Q: The target is the Aphanomyces protein Aste57867_13765, possibly just one domain of it: MNFIDVLSSKLAPCLTCPPPHPIRVETIALADKSQLVLVLDNVLSPSECLALINASECKGYEAALIHMGGGRQVLCTDMRNNDRCILDDRDAATIIWDRIRPFLPATFEGNDVIGINERLRFLRYGPGQEFKPHFDGCFTRPTEPTEVSFLTIQFYLNGGKQKLVGGATTIFDGPNQVQIHPTAGRVLVFQHNGVWHAGSPVVAGRKYTIRSDIMCRLSPNYIRTPQNSPDNYSHEDTAPRTGRCRRLRQN

The starting design is an 87-residue minibinder: MTKEEKKKEFLKLFLIQLAKMLEKYQDKIDDYADNPELVRSIKKRLIKRLKKMMKAFLRIFNDDDEELVEEVKELFEIIIKIVRRLL

Here is the predicted structure of the unmutated complex.
Amino acid sequence: MNFIDVLSSKLAPCLTCPPPHPIRVETIALADKSQLVLVLDNVLSPSECLALINASECKGYEAALIHMGGGRQVLCTDMRNNDRCILDDRDAATIIWDRIRPFLPATFEGNDVIGINERLRFLRYGPGQEFKPHFDGCFTRPTEPTEVSFLTIQFYLNGGKQKLVGGATTIFDGPNQVQIHPTAGRVLVFQHNGVWHAGSPVVAGRKYTIRSDIMCRLSPNYIRTPQNSPDNYSHEDTAPRTGRCRRLRQN
Amino acid sequence: MTKEEKKKEFLKLFLIQLAKMLEKYQDKIDDYADNPELVRSIKKRLIKRLKKMMKAFLRIFNDDDEELVEEVKELFEIIIKIVRRLL
């Protein structure tokens, strides 16, 4: 990162008025109890959310690409028809990480949980727009391939008001559908592996979110463990027992 | 859309995601071919993802279509064997 990039953070100035209320954490129980799904409320204030929306609109949104001869472009269009704005901002990612890190497990599958990917993907949905059912991809840092993502983080920048109708994040948990409704300042964290989900259609108004990754550093033991080790019912396939993640009781 | 048409669309999206994931992991393995420890790490992560994808699929289609469930389960087991032995 050069000197100009360090001085030209576009989103950090939006994050100077944290909520006066404590962060509330809720664990969402899926049928597979090993799957991590957390909802955190009061991570961003309404004024911070509005500032982030305005910054993304100033940067500008791009529609999903439609490519008349490209198969890969057709797949992108088939999956989502929302608008996207990408802003890389390490300072903003660090500010948000510092707010939420006490509520996340310290390790995931034996690997240290270390931060938020600075690539912030703003998504804007108007009426009829959606993101079809999918699994999230895993990101590997090109210059540091032991830094990989295992979890998705999604910020809701609006919602909880009459103006936005629809637009839940729907998790497909077998015959059940779990819906996470947009609320300004809410954050959803879930593991990449095995969480099939969608951005359900917006009915009225607009929905604004930011989507990024939570990065881990692969431990030396993880890297050195032979691939041909027998599969086991390992603790990694059950819910992590980190003890550092605070959970709200569902009552 | 009918219930059967929705099921076909969901299956199509699932299989496309599986194919894209396998292609992406193959590219990653090729990129780091000179580093056996990283390749083993990538393969291990791919196997874990495949197992989680299979579990998610089986939950969604449980008892809906027994023949389909068994065919997809066999597909995933074959893919995992290939990843362990050849990739």
């Amino acid at each position: 990162m050069n000197f100009i990039d360090v001085l030209s953070s576009k989103l950090a100035p939006c994050l100077t008025c944290p909520p006066p209320h404590p962060i509330r954490v809720e664990t969402i129980a899926l049928a597979d109890k090993s799957q991590l799904v957390l909802v955190l409320d009061n991570v961003l204030s309404p004024s911070e959310c509005l500032a982030l929306i305005n910054a993304s609109e100033c940067k500008g949104y791009e529609a999903a690409l439609i490519h008349m001869g490209g198969g890969r472009q057709v797949l992108c269009t088939d999956m989502r028809n929302n608008d996207r704005c990408i802003l890389d901002d390490r300072d903003a990612a660090t500010i948000i990480w510092d707010r939420i890190r006490p509520f996340l497990p310290a390790t995931f599958e034996g690997n240290d949980v270390i931060g938020i990917n600075e690539r912030l993907r703003f998504l804007r949905y108007g009426p009829g727009q959606e993101f079809k059912p999918h699994f999230d991809g895993c990101f590997t840092r090109p210059t540091e391939p032991t830094e990989v993502s295992f979890l998705t983080i999604q910020f809701y920048l609006n919602g909880g008001k009459q103006k936005l109708v629809g637009g839940a994040t729907t998790i497909f948990d077998g015959p059940n559908q779990v819906q996470i409704h947009p609320t300004a300042g809410r954050v959803l964290v879930f593991q990449h592996n095995g969480v099939w989900h969608a951005g359900s259609p917006v009915v009225a108004g607009r929905k604004y979110t930011i989507r990024s990754d939570i990065m881990c550093r692969l431990s030396p033991n993880y890297i050195r463990t032979p691939q041909n080790s027998p599969d086991n019912y390992s603790h990694e396939d059950t819910a992590p027992r980190t003890g550092r993640c605070r959970r709200l009781r569902q009552n | 859309m009918t219930k059967e048409e929705k099921k076909k669309e969901f299956l199509k999206l699932f299989l496309i995601q599986l194919a894209k994931m396998l292609e992406k992991y193959q590219d990653k393995i090729d990129d780091y071919a000179d580093n056996p420890e990283l390749v083993r790490s990538i393969k291990k992560r791919l196997i874990k993802r495949l197992k989680k994808m299979m579990k998610a699929f089986l939950r969604i289609f449980n008892d809906d279509d027994e023949e389909l469930v068994e065919e997809v389960k066999e597909l995933f087991e074959i893919i995992i064997k290939i990843v362990r032995r050849l990739l």

Where do they meet?

A: Binder helix 1 lays F10, L13 and F14 against a largely aromatic target patch of P133, F135, F172 and W196. On helix 2, K44 and R49 hydrogen-bond to the target's backbone, R45 rests against its F150 and Y222, and K48 pairs with its E109. All structures and outcomes here are computed predictions, unchecked by experiment.

Q: Is binding preserved, improved or reduced following V83M?

A: Preserved, in the prediction. Neither side chain at this helix 3 position keeps contact with the target. The pose shifts, but the starting design remains the baseline.

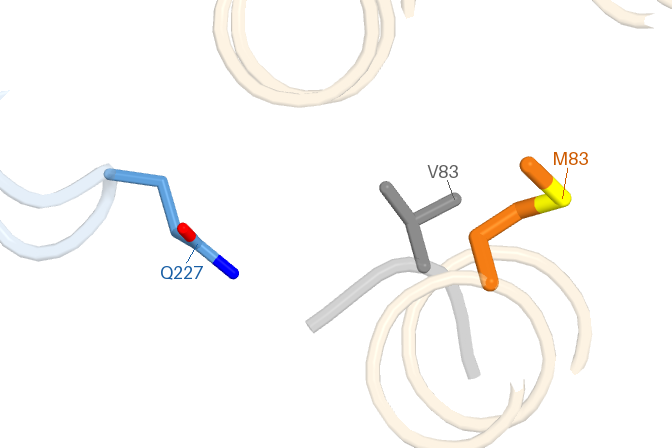
V83M is shown near target Q227, with the old side chain gray, the new one orange and target residues blue. Here and below, any dashes link polar atoms that lie close in one sampled model; the discussion ignores those that don't recur across predictions.

Q: Would K52T be expected to raise or lower binding?

A: Raise it, most likely, so it becomes the baseline. On helix 2, threonine stays against target N193 but gives up lysine's salt bridge to D32 and hydrogen bond to S34. Those losses don't explain a gain, though a shorter side chain may let the helix settle better.

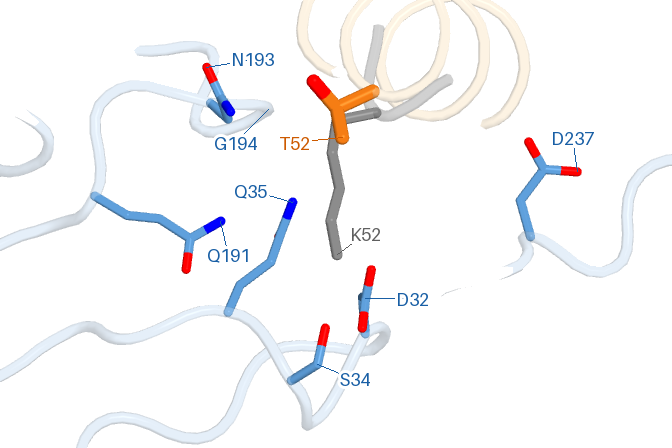
K52T is shown with target D32, S34 and N193.

Q: Would swapping the baseline for F10V+L13Q+K55R improve our hit?

A: No, a large predicted setback, with no reliable placement on the target. In the baseline, binder F10 and L13 both cover target P133, while K55 only grazes the surface. Shrinking one hydrophobic residue and making the other polar plausibly undermines that packing, but no edit is isolated.

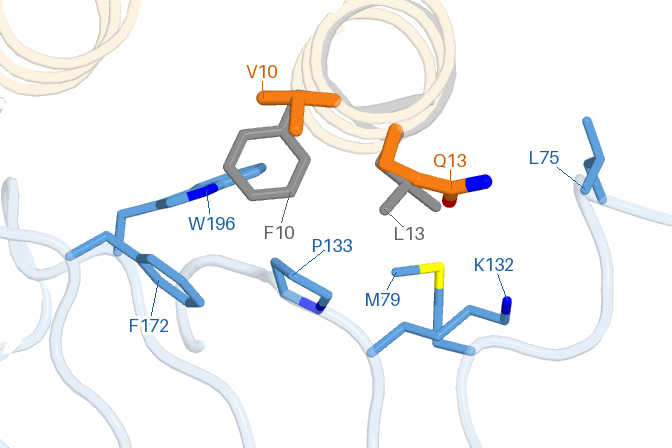
L13Q and F10V are overlaid on the earlier pose, with target M79, P133, F172 and W196.

Q: Consider E77D. Does it raise, lower or preserve binding?

A: Likely preserves it, and the baseline stands. Both acids sit on helix 3 without a lasting target contact, so shortening the side chain seems to cost nothing.

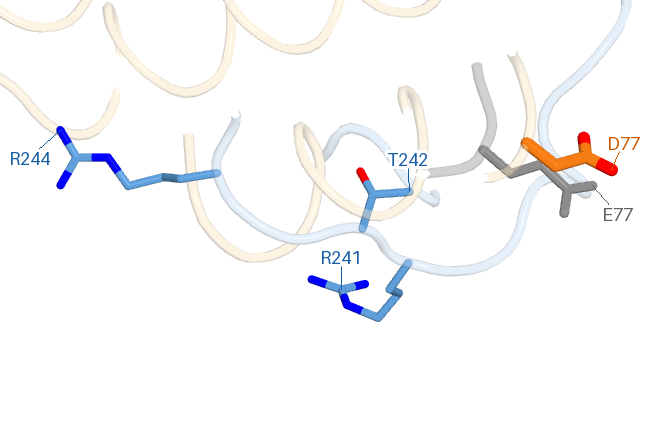
E77D is shown with target R241, T242 and R244.

Q: Suppose someone swaps in L13W+K44M+E77Y. Is that an upgrade?

A: No, a steep predicted downgrade, leaving no trustworthy pose. Tryptophan may crowd the spot where binder L13 meets target M79, K132 and P133. Methionine cannot reproduce K44's hydrogen bonds to the backbone of target Y222 and T225. Either could be responsible.

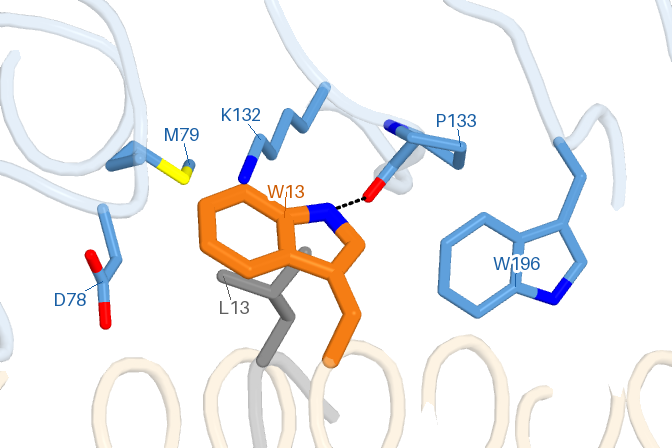
L13W is shown with target M79, K132, P133 and W196.

Q: Is binding preserved, improved or reduced following Q17S+K48R+M53W+I60Y?

A: Predicted to be preserved, so the baseline stays. Arginine keeps the salt bridge to target E109, and tryptophan lies against F135 as methionine does. Serine only brushes target H134, where glutamine packs, and tyrosine meets G174 instead of W196. The hydrogen bond to target N193 passes from binder R49 to T52. Gains and losses may cancel.

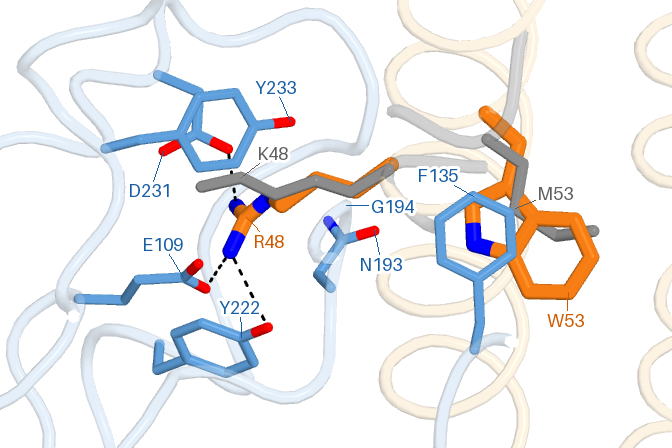
K48R and M53W are shown with target E109, F135, Y222 and Y233.

Q: Relative to the baseline, would K44N+E77N raise or lower binding?

A: Neither; predicted binding is about the same, and neither edit is kept. Asparagine at 44 loses target Y222 but retains the T225 backbone bond and Q227 contact, suggesting that lysine's charge is dispensable. Position 77 still has no steady partner.

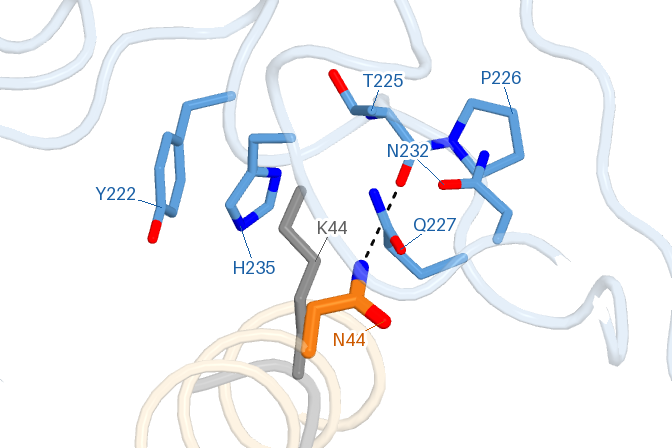
K44N is shown with target Y222, T225 and Q227.

Q: Would moving to E23G+K51S+A56T improve our hit?

A: Yes, a predicted improvement, and all three carry forward. Threonine keeps alanine's contact with target F135 and adds a hydrogen bond to the G194 backbone. Serine settles against target P230, whereas lysine only skims E236. Position 23, on helix 1, stays out of contact. The new bond is a plausible cause, though the edits aren't separated.

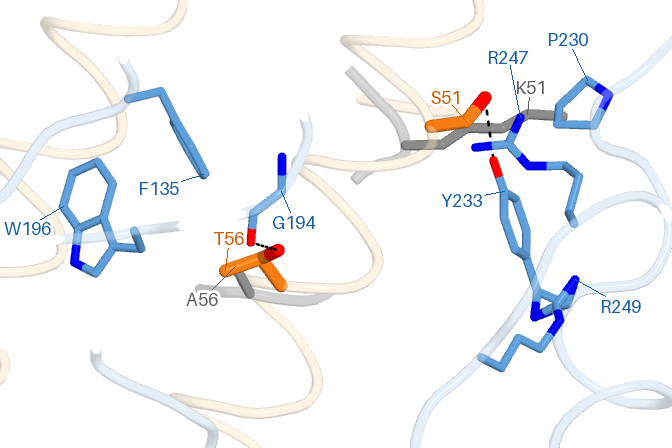
A56T and K51S are shown with target F135, G194 and P230.

Q: Consider I16L+Y25K+K44S+R59F. What happens to binding?

A: It is predicted to fall sharply, with no dependable bound arrangement. In the baseline, binder I16 touches target L75, while Y25 and R59 make only glancing contacts. Serine may be too short to reach the target backbone that K44 holds, but the blame could lie with any of these edits.

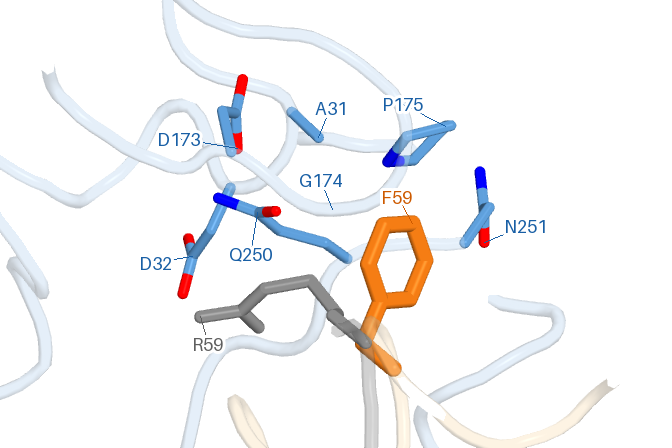
R59F is overlaid on the earlier pose, with target D32, G174 and P175.

Q: Would swapping in E9Q+F14Q+K44E be an upgrade?

A: No, a severe predicted downgrade, and the binder's placement becomes uncertain. The edits remove the charge that pairs with target K132, the ring that covers F135 and W196, and the hydrogen-bond donor facing Y222 and T225. Any of those losses might contribute.

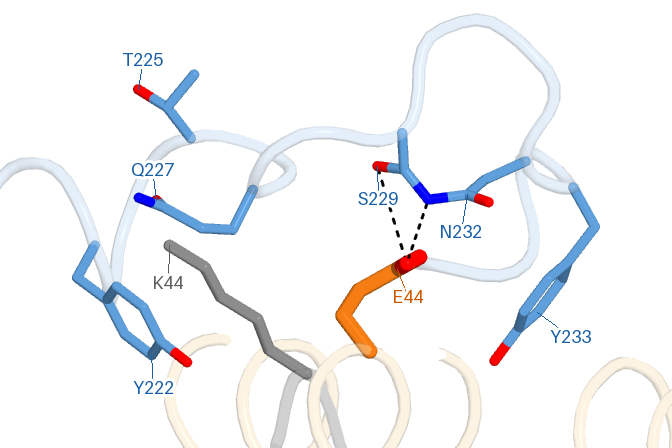
K44E is shown with target Y222, T225 and Q227.

Q: Does F10Y+L38F+R59V leave binding preserved, improved or reduced?

A: Preserved, as modelled, so the baseline holds. Tyrosine keeps the contacts with target P133 and F172 and adds W196. Phenylalanine meets target P145 as leucine does, and valine trades arginine's faint contacts for D173. Binder I16 and Q17 lose some packing, perhaps offsetting the gains.

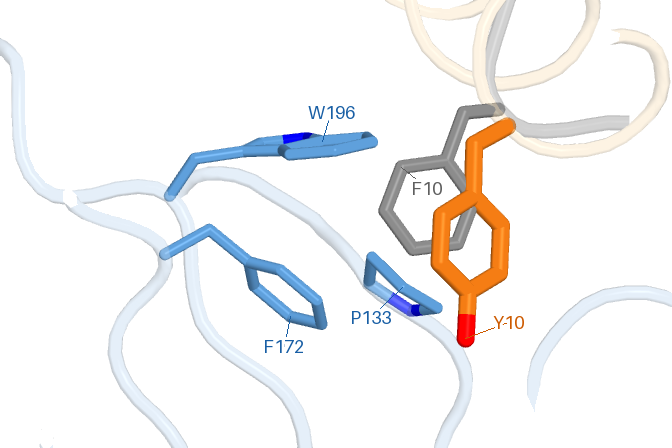
F10Y is shown with target P133, F172 and W196.

Q: Would you expect E37R to raise or lower binding?

A: Neither; it likely leaves binding unchanged and isn't adopted. Both side chains on helix 2 merely graze the target around I223, which may be why reversing the charge matters little.

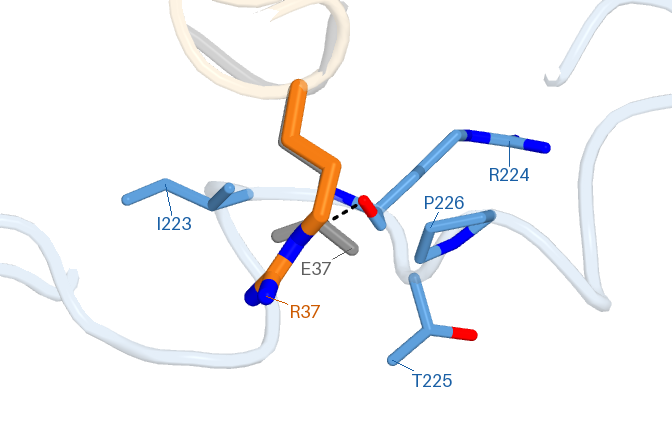
E37R is shown with target I223, R224 and T225, the old binder overlaid on the new pose.

Q: Would replacing the baseline with F14K+R45A+K55L improve our hit?

A: No, a major predicted setback, with the binder docking differently. Position 14 leaves target F135 and W196 to hydrogen-bond with T140. Position 45 leaves target V148, F150 and Y222 for M79, and 55 loses its slight touch on Y233. Together, the edits probably strip anchors from both helices.

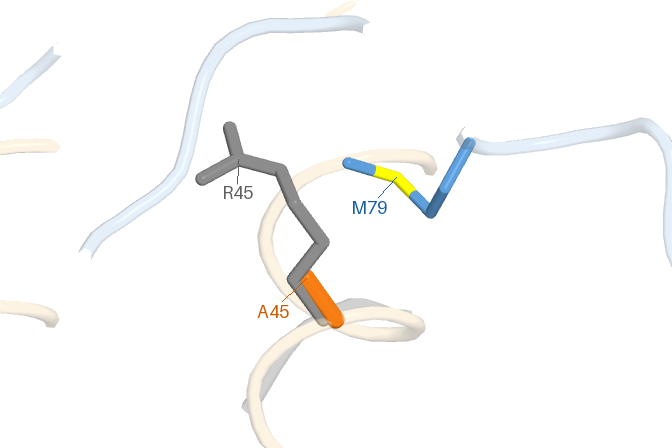
R45A is shown with target M79, the old binder overlaid on the new pose.

Q: Consider K55A alone. Does it raise, lower or preserve binding?

A: Preserves it, by prediction, and the baseline is unchanged. Lysine hardly reaches target Y233, and alanine has no steady contact. That points toward F14K or R45A as the trouble in the previous design.

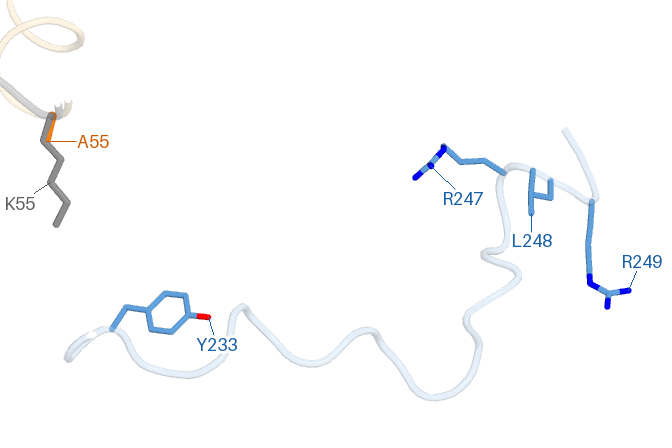
K55A is shown with target Y233, R247 and R249.

Q: Suppose someone swaps in F10H+K44N+I47L+M53D. Is that an upgrade?

A: Yes, a predicted upgrade, and the new baseline. Histidine keeps a ring against target P133 and F172 and hydrogen-bonds to W196. Aspartate stays against target F135 and adds a bond to the G194 backbone. Asparagine again holds target T225, while leucine has less contact with Q227 than isoleucine. Since K44N also appears in a neutral design, the new bonds from 10 and 53 seem likelier causes, though neither is isolated.

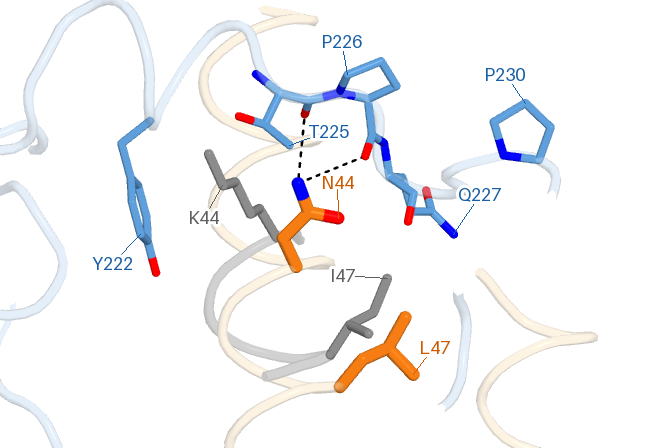
K44N and I47L are shown with target Y222, T225 and Q227.

Q: Is binding preserved, improved or reduced following R49K+F57I?

A: Improved, in the prediction, and both helix 2 edits are kept. Lysine retains arginine's hydrogen bonds to target N193 and the D136 backbone. Isoleucine reaches target F135 as well as W196, where phenylalanine meets only W196. Its branched shape may fit better, but the pose shifts and other contacts drop away, so the cause is uncertain.

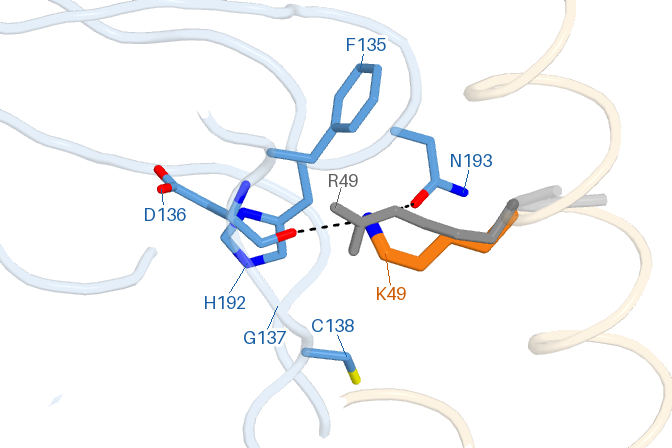
R49K is shown with target D136 and N193.

Q: Which design comes out best overall?

A: That one, predicted to bind far better than the start. It carries F10H+E23G+K44N+I47L+R49K+K51S+K52T+M53D+A56T+F57I.

Its sequence is: MTKEEKKKEHLKLFLIQLAKMLGKYQDKIDDYADNPELVRSIKNRLLKKLSTDMKTILRIFNDDDEELVEEVKELFEIIIKIVRRLL

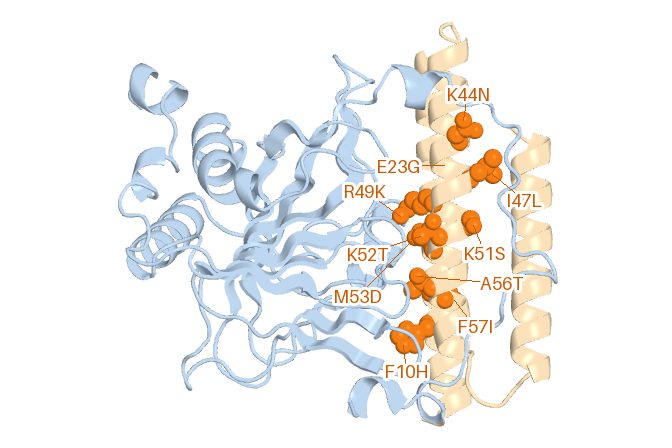
The final complex is shown with the target pale blue, the binder pale orange and side chains that differ from the start as orange spheres.

Q: So what does this target want from a binder?

A: The predictions favor covering the target's P133, F135 and W196 with a ring at binder position 10 and hydrophobic side chains at 13, 14 and 57. Around that patch they favor polar groups that both pack and hydrogen-bond: binder H10 with target W196, D53 and T56 with the G194 backbone, and K49 with D136 and N193.

Elsewhere on helix 2, they favor threonine over lysine at 52, the only gain traced to a single edit. They also favor lysine or asparagine at 44 to bond with the target's backbone, R45 against target F150 and Y222, and a positive charge at 48 facing target E109. Binder positions 37, 55, 77 and 83 each tolerate the single edit tried.

The changes to avoid are a small aliphatic residue at 10, polar or oversized ones at 13, polar or charged ones at 14, methionine, serine or glutamate at 44, and truncation of R45. Each of those warnings is inferred from designs that combine several edits.